Designing a minibinder for the cyanelle ATP synthase delta subunit

The target is ATP synthase subunit delta from the cyanelle of Cyanophora paradoxa.

Target sequence: MKQSAVVSKITQPYAEALLEMAQKYDIVETVNNDITLILNCLQNSTKLQQFLANPLVKKSSKKNFFEKTLAKEIHPYTFKFLLLVIDRGRISCLEIIAQKYQSLILKLTKTELAEVVTAVPLSSEQEAALNNIIKELTNANEVKLVFKIDQNLIGGFIINIGSKVVDASLLGQLLRIGNYLGLETV

Starting binder sequence: QTLDELFEKFGPNRRPGESDRQYRFRLYQLYEWRQMTPEEKRKVVRVARRVMEALREFGVIPPPDEQ

Computed backbone of the complex, before any changes:
């Protein structure tokens, strides 16, 4: 927990610098796609994380690794950023830097993430209606919905809004959303 | 019943011990994956394979068994 706070303080400037560069060249979404690709690699390989975190592995070896694996698949400025992070000795924090970049993007665009759990798949019309209602409820500019089916759910739906503290007034609004979408049995 | 009680009962597919940051990250990954075109998904697989091969070349994981 205390070590996590120190890592957060160290990594924040790198995420902000990446965003500043991406905004300057109007490539914010391109860099976000590259960051998502990098995060998929890190999250699916503990050996990769260990390799990057190993201080006995030379910076040149880490740069060569990224050149072989990513250089042709990501934007040159994203790649140059990775090289900078290696040069500054912070590549072991790459996962946290990348996550902070994504968080900065969500904050900048006033985008909310929500998980929607239903007993049956929603129609595209129902999904669009739900998107608009959640957008209004959260006062967000954009809402990204992740749908999940739980056949054990007895009627209705569950909405988990990750960035919002849930209160009693929200429950009433969620129940009205259920009625509006017609998710109750007749 | 309170909204907190309903949220705990019907709420998240949040894994035990998962922090808010870990949960939001997992939701973001799921969203991005589901929005990917087949070509974009193939790129993710291609890069993952290339990462595995490079880790073998650097001696981080053992080479495949020989027959």
């Amino acid at each position: 927990m205390k070590q996590s706070a120190v890592v957060s303080k160290i990594t924040q400037p790198y995420a902000e610098a990446l965003l500043e560069m991406a905004q300057k060249y109007d490539i914010v979404e391109t860099v976000n796609n590259d960051i998502t690709l990098i995060l998929n690699c890190l999250q699916n390989s503990t050996k990769l994380q260990q390799f990057l975190a190993n201080p006995l592995v030379k910076k040149s070896s880490k740069k060569n690794f990224f050149e072989k694996t990513l250089a042709k698949e990501i934007h040159p400025y994203t790649f140059k950023f990775l090289l900078l992070v290696i040069d500054r000795g912070r590549i072991s924090c790459l996962e946290i830097i990348a996550q902070k970049y994504q968080s900065l993007i969500l904050k900048l665009t006033k985008t909310e993430l929500a998980e929607v759990v239903t007993a049956v798949p929603l129609s595209s019309e129902q999904e669009a209606a739900l998107n608009n209602i959640i957008k209004e409820l959260t006062n967000a500019n954009e809402v990204k919905l992740v749908f999940k089916i739980d056949q054990n759910l007895i009627g209705g739906f569950i909405i988990n809004i990750g960035s919002k503290v849930v209160d009693a007034s929200l429950l009433g609004q969620l129940l009205r959303i259920g009625n509006y979408l017609g998710l109750e049995t007749v | 019943q309170t909204l907190d009680e309903l949220f705990e009962k019907f709420g998240p597919n949040r894994r035990p011990g998962e922090s808010d940051r870990q949960y939001r990250f997992r939701l973001y990954q799921l969203y991005e994956w589901r929005q990917m075109t087949p070509e974009e998904k193939r790129k993710v697989v291609r890069v993952a394979r290339r990462v595995m091969e490079a880790l073998r070349e650097f001696g981080v994981i053992p080479p495949p068994d020989e027959q």

All structures and binding effects here are model predictions, and experiments could show something different.

True or false: F10W+L27N+V47I strengthens predicted binding over the reference (the best design so far, here the starting binder). False; it gets far weaker. In the reference, binder F10 rests against target I158, binder L27 against target E115, and binder V47 against target L37 and E73. The variant cannot be placed reliably on the target, and no single mutation can be blamed.

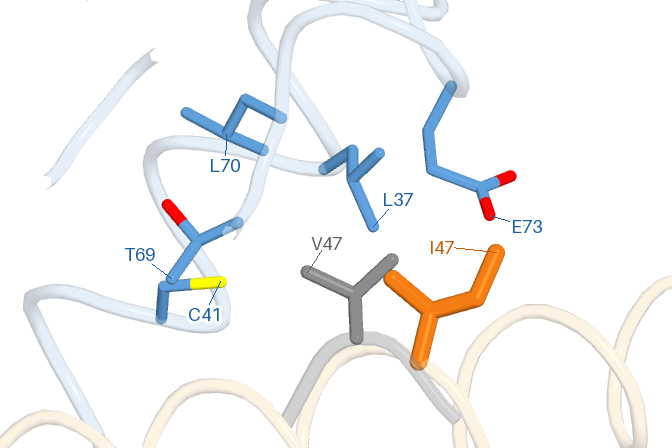
V47I overlaid on the reference pose near target L37, T69 and E73, with the old side chain in gray, the new one in orange and target residues in blue. These views use one predicted model apiece and draw its polar contacts as dashes; the text goes by what most predictions agree on, which may be fewer bonds.

What is R21L likely to do to binding? Likely very little. Binder R21, in helix 2, hydrogen-bonds to target Q99, whereas leucine only grazes target Q3. Binder F25 gains contact with target Q102, while binder N13 and R24 lose their packing against target K148 and G162. The lost hydrogen bond appears dispensable, and the reference stays.

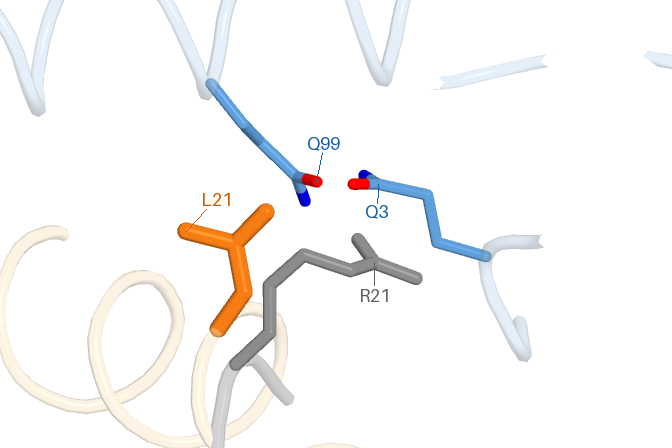
R21L with target Q3 and Q99.

Does R24E+R46K+E57K improve predicted binding? No, it makes it worse, and the variant has no dependable pose. In the reference, binder R24 lies against target G162, and binder R46 and E57 form salt bridges with target E73 and K68. R46K keeps its charge, but E57K would face a lysine with another lysine. That repulsion is a plausible cost, though it is not tested alone.

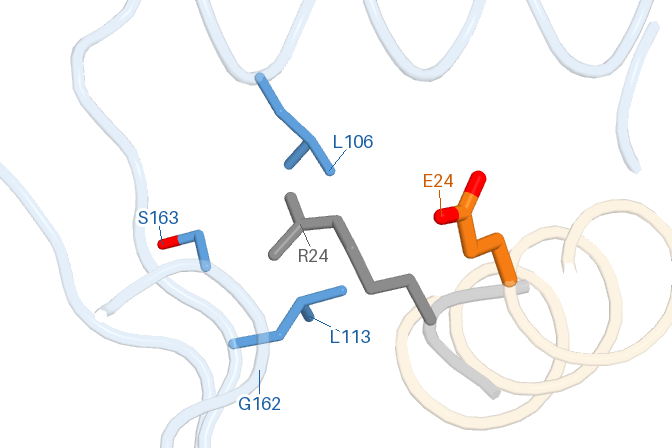
R24E overlaid on the reference pose near target L106, L113, G162 and S163.

Is R34F+V44F+L55Y bad news for predicted binding? Yes, it suffers badly, and no convincing complex emerges. Binder R34 had donated a hydrogen bond to the backbone of target F147, which a phenylalanine side chain cannot do. Binder V44 had touched target L37 and N40, and binder L55 had nestled among target K47, L48, F51 and F65. Rings may crowd either site.

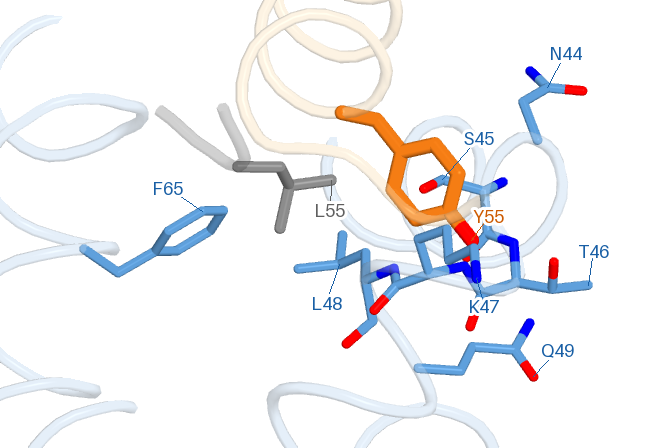
L55Y overlaid on the reference pose near target S45, K47, L48 and F65.

Does the L55F variant show enhanced predicted affinity over the reference? No, it is sharply diminished. This mutation in helix 3 is enough by itself to leave the pose uncertain. Phenylalanine is hydrophobic like leucine, so the patch formed by target K47, L48, F51 and F65 probably selects for size and shape as well.

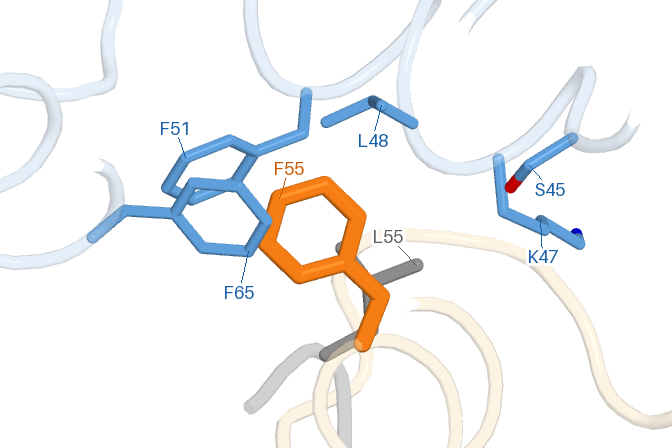
L55F overlaid on the reference pose near target K47, L48, F51 and F65.

True or false: G11S strengthens predicted binding. True, it improves greatly. Binder position 11 lies in the loop after helix 1, and neither glycine nor serine keeps in touch with the target. Packing is actually lost between binder F10, N13 and F58 and target I158, K148 and N64, respectively. The contacts do not explain the gain, although serine may restrict a flexible loop. G11S joins the reference.

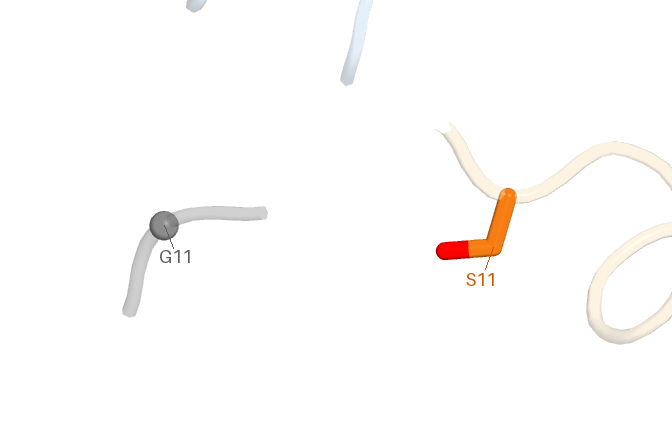
G11S, with the old binder overlaid on the new pose and no target residue close enough to draw.

What is F25L+R50G+P64L likely to do to binding? Likely diminish it greatly, with no trustworthy pose remaining. Binder F25 had leaned on target Q99, and binder P64 had no stable contact. Binder R50 had touched target K68 and T69, hydrogen-bonded to the T69 backbone and formed a salt bridge with target E73. Glycine offers none of this and tends to destabilize helices, making R50G a reasonable but unproven suspect.

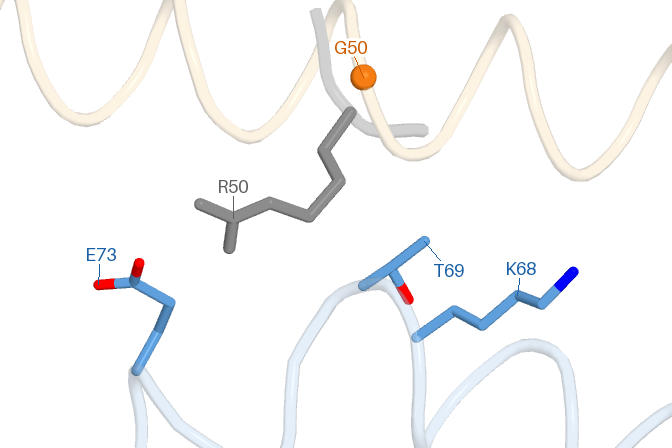
R50G overlaid on the reference pose near target K68, T69 and E73.

Does K43V improve predicted binding? No, it makes it far worse, and the binder can no longer be positioned with confidence. Binder K43, in helix 3, lies along target E73 and hydrogen-bonds to its backbone. Valine is short and has no side-chain donor, so reach and hydrogen bonding probably both matter here.

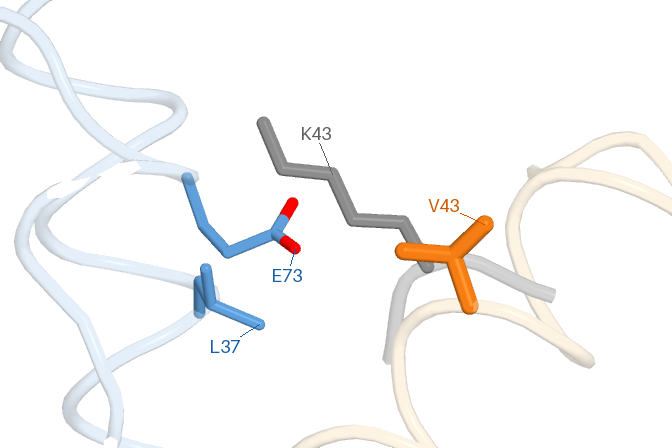
K43V overlaid on the reference pose near target L37 and E73.

Is L6I+F7E+E32Q bad news for predicted binding? No, good news: it rises. Binder E32 simply touched target T36, while Q32 keeps that contact and hydrogen-bonds to target T36 and Q102. An amide can both donate and accept, which may suit these polar neighbors. In helix 1, binder I6 newly brushes target N40 and N44, and position 7 has no persistent contact before or after. Binder Y28 loses touch with target L113. The credit cannot be divided, and all three mutations enter the reference.

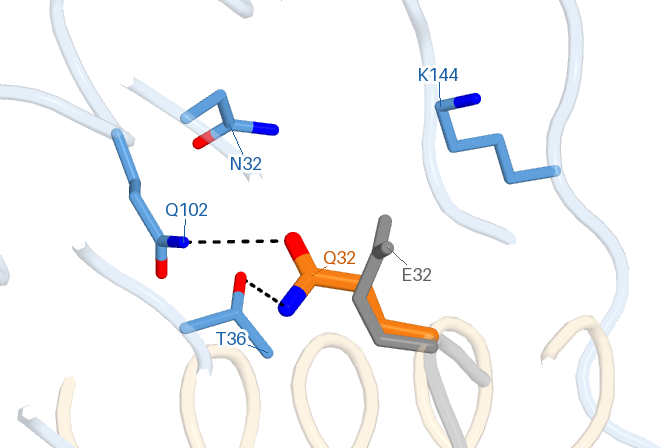
E32Q with target N32, T36, Q102 and K144.

Does R21L show enhanced predicted affinity over this updated reference? No, it is comparable. Neither arginine nor leucine at binder position 21 engages the target consistently here, so there seems little to gain or lose. Binder V51 loses contact with target C41, and the mutation is not kept.

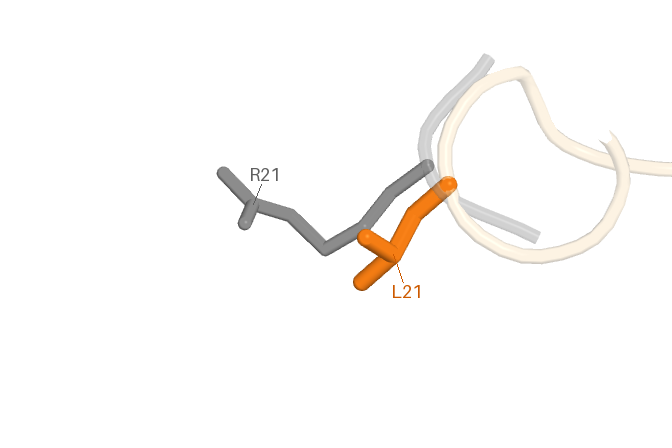
R21L, with no target residue close enough to draw.

True or false: N13Y+L27F+L30F strengthens predicted binding. False; it gets far weaker. Binder Y13 trades the asparagine's hydrogen bond to target K148 for packing against target V117 and K148. Binder F27 adds target L113 and A114 to the leucine's contacts with E115 and V146, and binder position 30 still touches target V146. Binder D20 and Q29 pick up contacts with target S163 and Q43, but binder R50 loses its hydrogen bond to the target T69 backbone. Added contact is no guarantee: the larger rings may shift the binder at the expense of polar interactions.

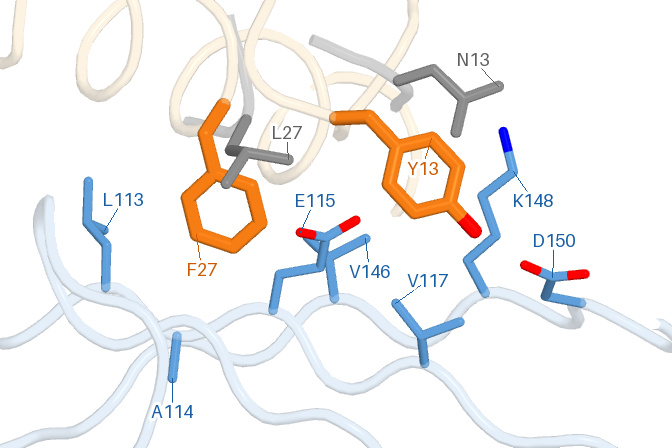
L27F and N13Y with target L113, E115, V117, V146 and K148.

What is R24M+K43Y+V44E likely to do to binding? Likely diminish it severely, leaving no credible pose. Binder R24 had only skimmed target L113. K43Y removes the lysine that bonds to the target E73 backbone, and V44E puts a charge where valine met target L37 and N40. The result agrees with K43V, though the other mutations may contribute.

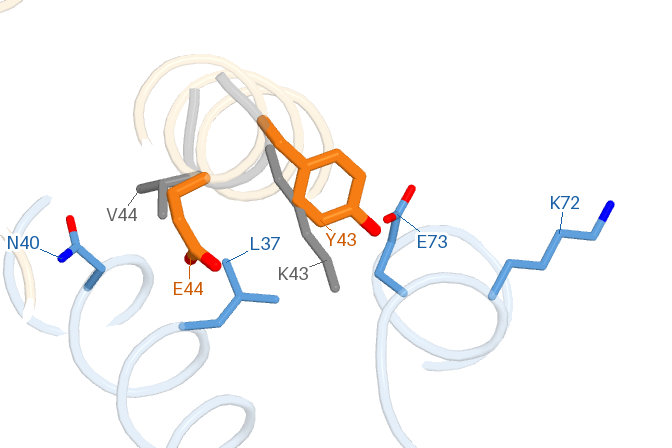
V44E and K43Y overlaid on the reference pose near target L37, N40, K72 and E73.

Does I6L+F25Y+Y28R improve predicted binding? No, it makes it worse. Binder Y28 had spread across target Q102, L106 and K144, whereas R28 hydrogen-bonds to target S103 and the Q99 backbone. Binder Y25 keeps the phenylalanine's contact with target Q99 but not L39, and binder position 6 still grazes target N44. Binder Q29 gains a hydrogen bond to target N40, while binder N13 loses its bond to target K148. The new bonds may not make up for the lost ring at position 28, though that change is not isolated.

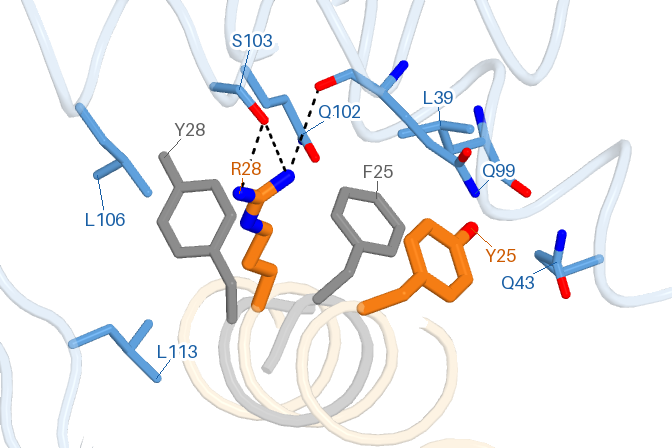
Y28R and F25Y with target L39, Q99, Q102, S103 and L106.

Is F10Y bad news for predicted binding? No, it is neutral news. Binder F10 now sits against target N40, and tyrosine hydrogen-bonds to that residue instead, while binder Y28 regains contact with target L113. A hydrogen bond that replaces bonds to water often yields little, which may apply here. The reference keeps F10.

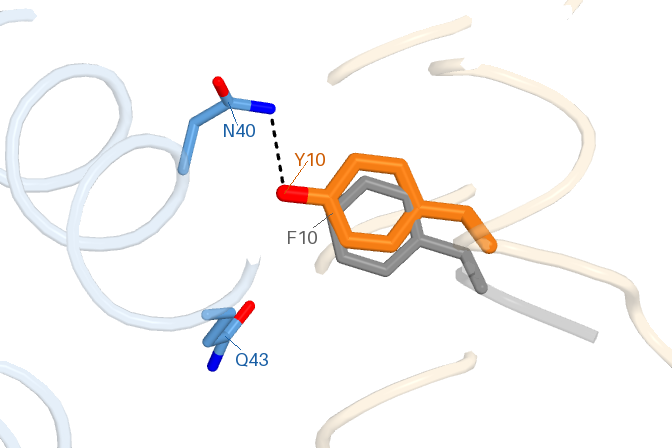
F10Y with target N40 and Q43.

Does the K9I variant show enhanced predicted affinity over the reference? No, it is comparable. Lysine and isoleucine at this helix 1 position both touch target N44, suggesting that the charge is unimportant. Binder Q1 gains a hydrogen bond to target N44 and binder Y28 reaches target L113, with no clear benefit. K9 stays.

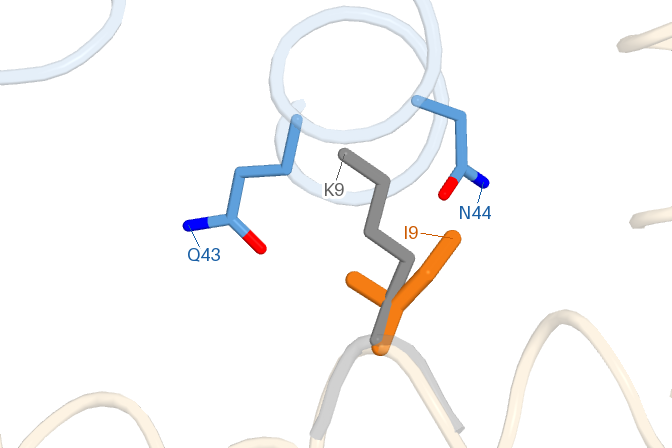
K9I with target Q43 and N44.

True or false: L30F+K43R+L55Q strengthens predicted binding. False; it gets far weaker. Binder F30 keeps the contact with target V146. Binder R43 preserves the bond to the target E73 backbone, touches target L37 and adds a salt bridge to target D34. Binder Q55 hydrogen-bonds to target S45 and still meets F65, but gives up target K47, L48 and F51. Binder Y23 gains a hydrogen bond to target K148, while binder N13, R34 and R50 lose theirs to target K148, F147 and T69. A poorly filled hydrophobic patch would fit the other results at position 55, but L55Q is not tested alone.

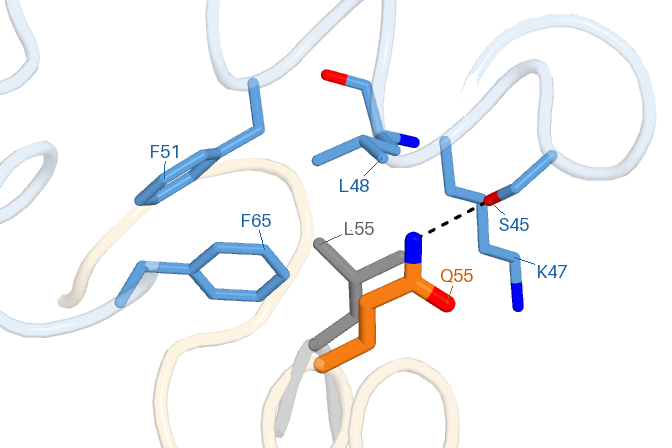
L55Q with target S45, K47, L48, F51 and F65.

What is F25N+Q29M+A48N likely to do to binding? Likely enhance it. Binder N25 gives up the phenylalanine's contact with target L39 but hydrogen-bonds to target Q99. Binder Q29 had only brushed the target, whereas M29 settles against target T36, L39 and N40. Binder N48 reaches target C41, where alanine had no lasting contact, and binder Y28 and V51 gain contacts with target L113 and L48. Methionine may take over the covering of L39 while asparagine suits polar Q99. The three mutations are carried forward together, with no individual credit.

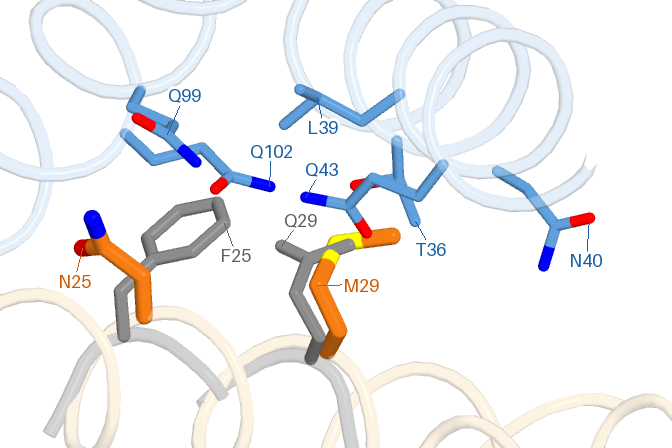
Q29M and F25N with target T36, L39, N40, Q99 and Q102.

Does R21L improve predicted binding in this background? Yes. Binder R21 now sits near the like charge of target K100, and leucine instead lies against target Q99 and K100. Binder N25 and Q32 gain hydrogen bonds to target Q102 and N32, while binder V51 loses contact with target L48. Relief of repulsion probably helps, which would also explain why R21L was neutral when arginine showed no such conflict. The mutation is kept.

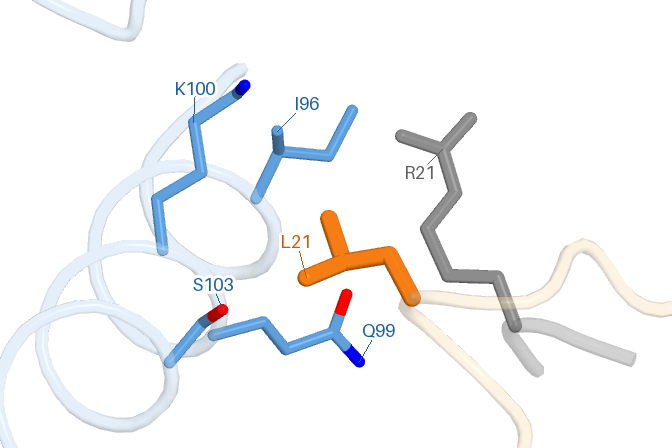
R21L with target I96, Q99, K100 and S103.

The best design overall carries L6I+F7E+G11S+R21L+F25N+Q29M+E32Q+A48N. It has a confidently modelled interface and is predicted to bind far better than the starting binder.

Final binder sequence: QTLDEIEEKFSPNRRPGESDLQYRNRLYMLYQWRQMTPEEKRKVVRVNRRVMEALREFGVIPPPDEQ

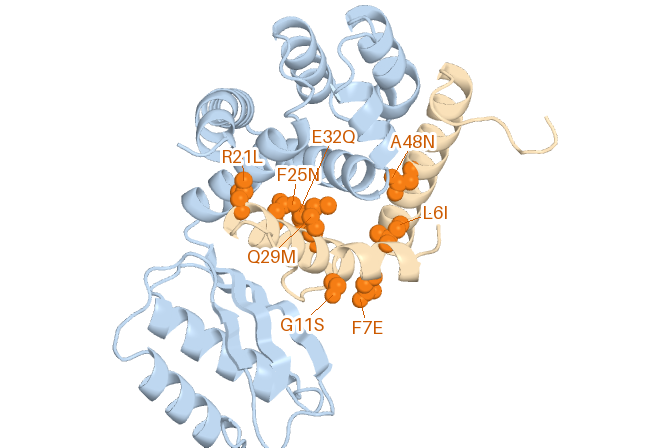
The final complex, with the target in pale blue, the binder in pale orange and side chains that differ from the start as orange spheres.

For this target, the predictions favor a binder whose helices 2 and 3 carry most of the interface. In helix 3, they favor leucine at 55 for the patch around target L48, F51 and F65, with binder F58 alongside. They also favor long, positive side chains at binder 43, 46 and 50 around target E73, and an acidic one at 57 opposite target K68. The firmest evidence is for L55 and K43, where single mutations are very costly.

In helix 2, the favored design has tyrosine at 28 over target L106 and K144, leucines at 27 and 30 against target V146, and arginine at 34 for the target F147 backbone. It puts amides at 25 and 32 by target Q99, Q102 and T36, and methionine at 29 over target L39, though these choices are only tested in groups. Serine is strongly favored over glycine at binder 11, despite making no steady contact.

The predictions argue against a bulky ring at binder 55, a short nonpolar residue at 43, and a positive charge at 21 when it lies near target K100. Less directly, they discourage a polar residue at 55, larger rings at 27 and 30, and trading established packing for extra hydrogen bonds.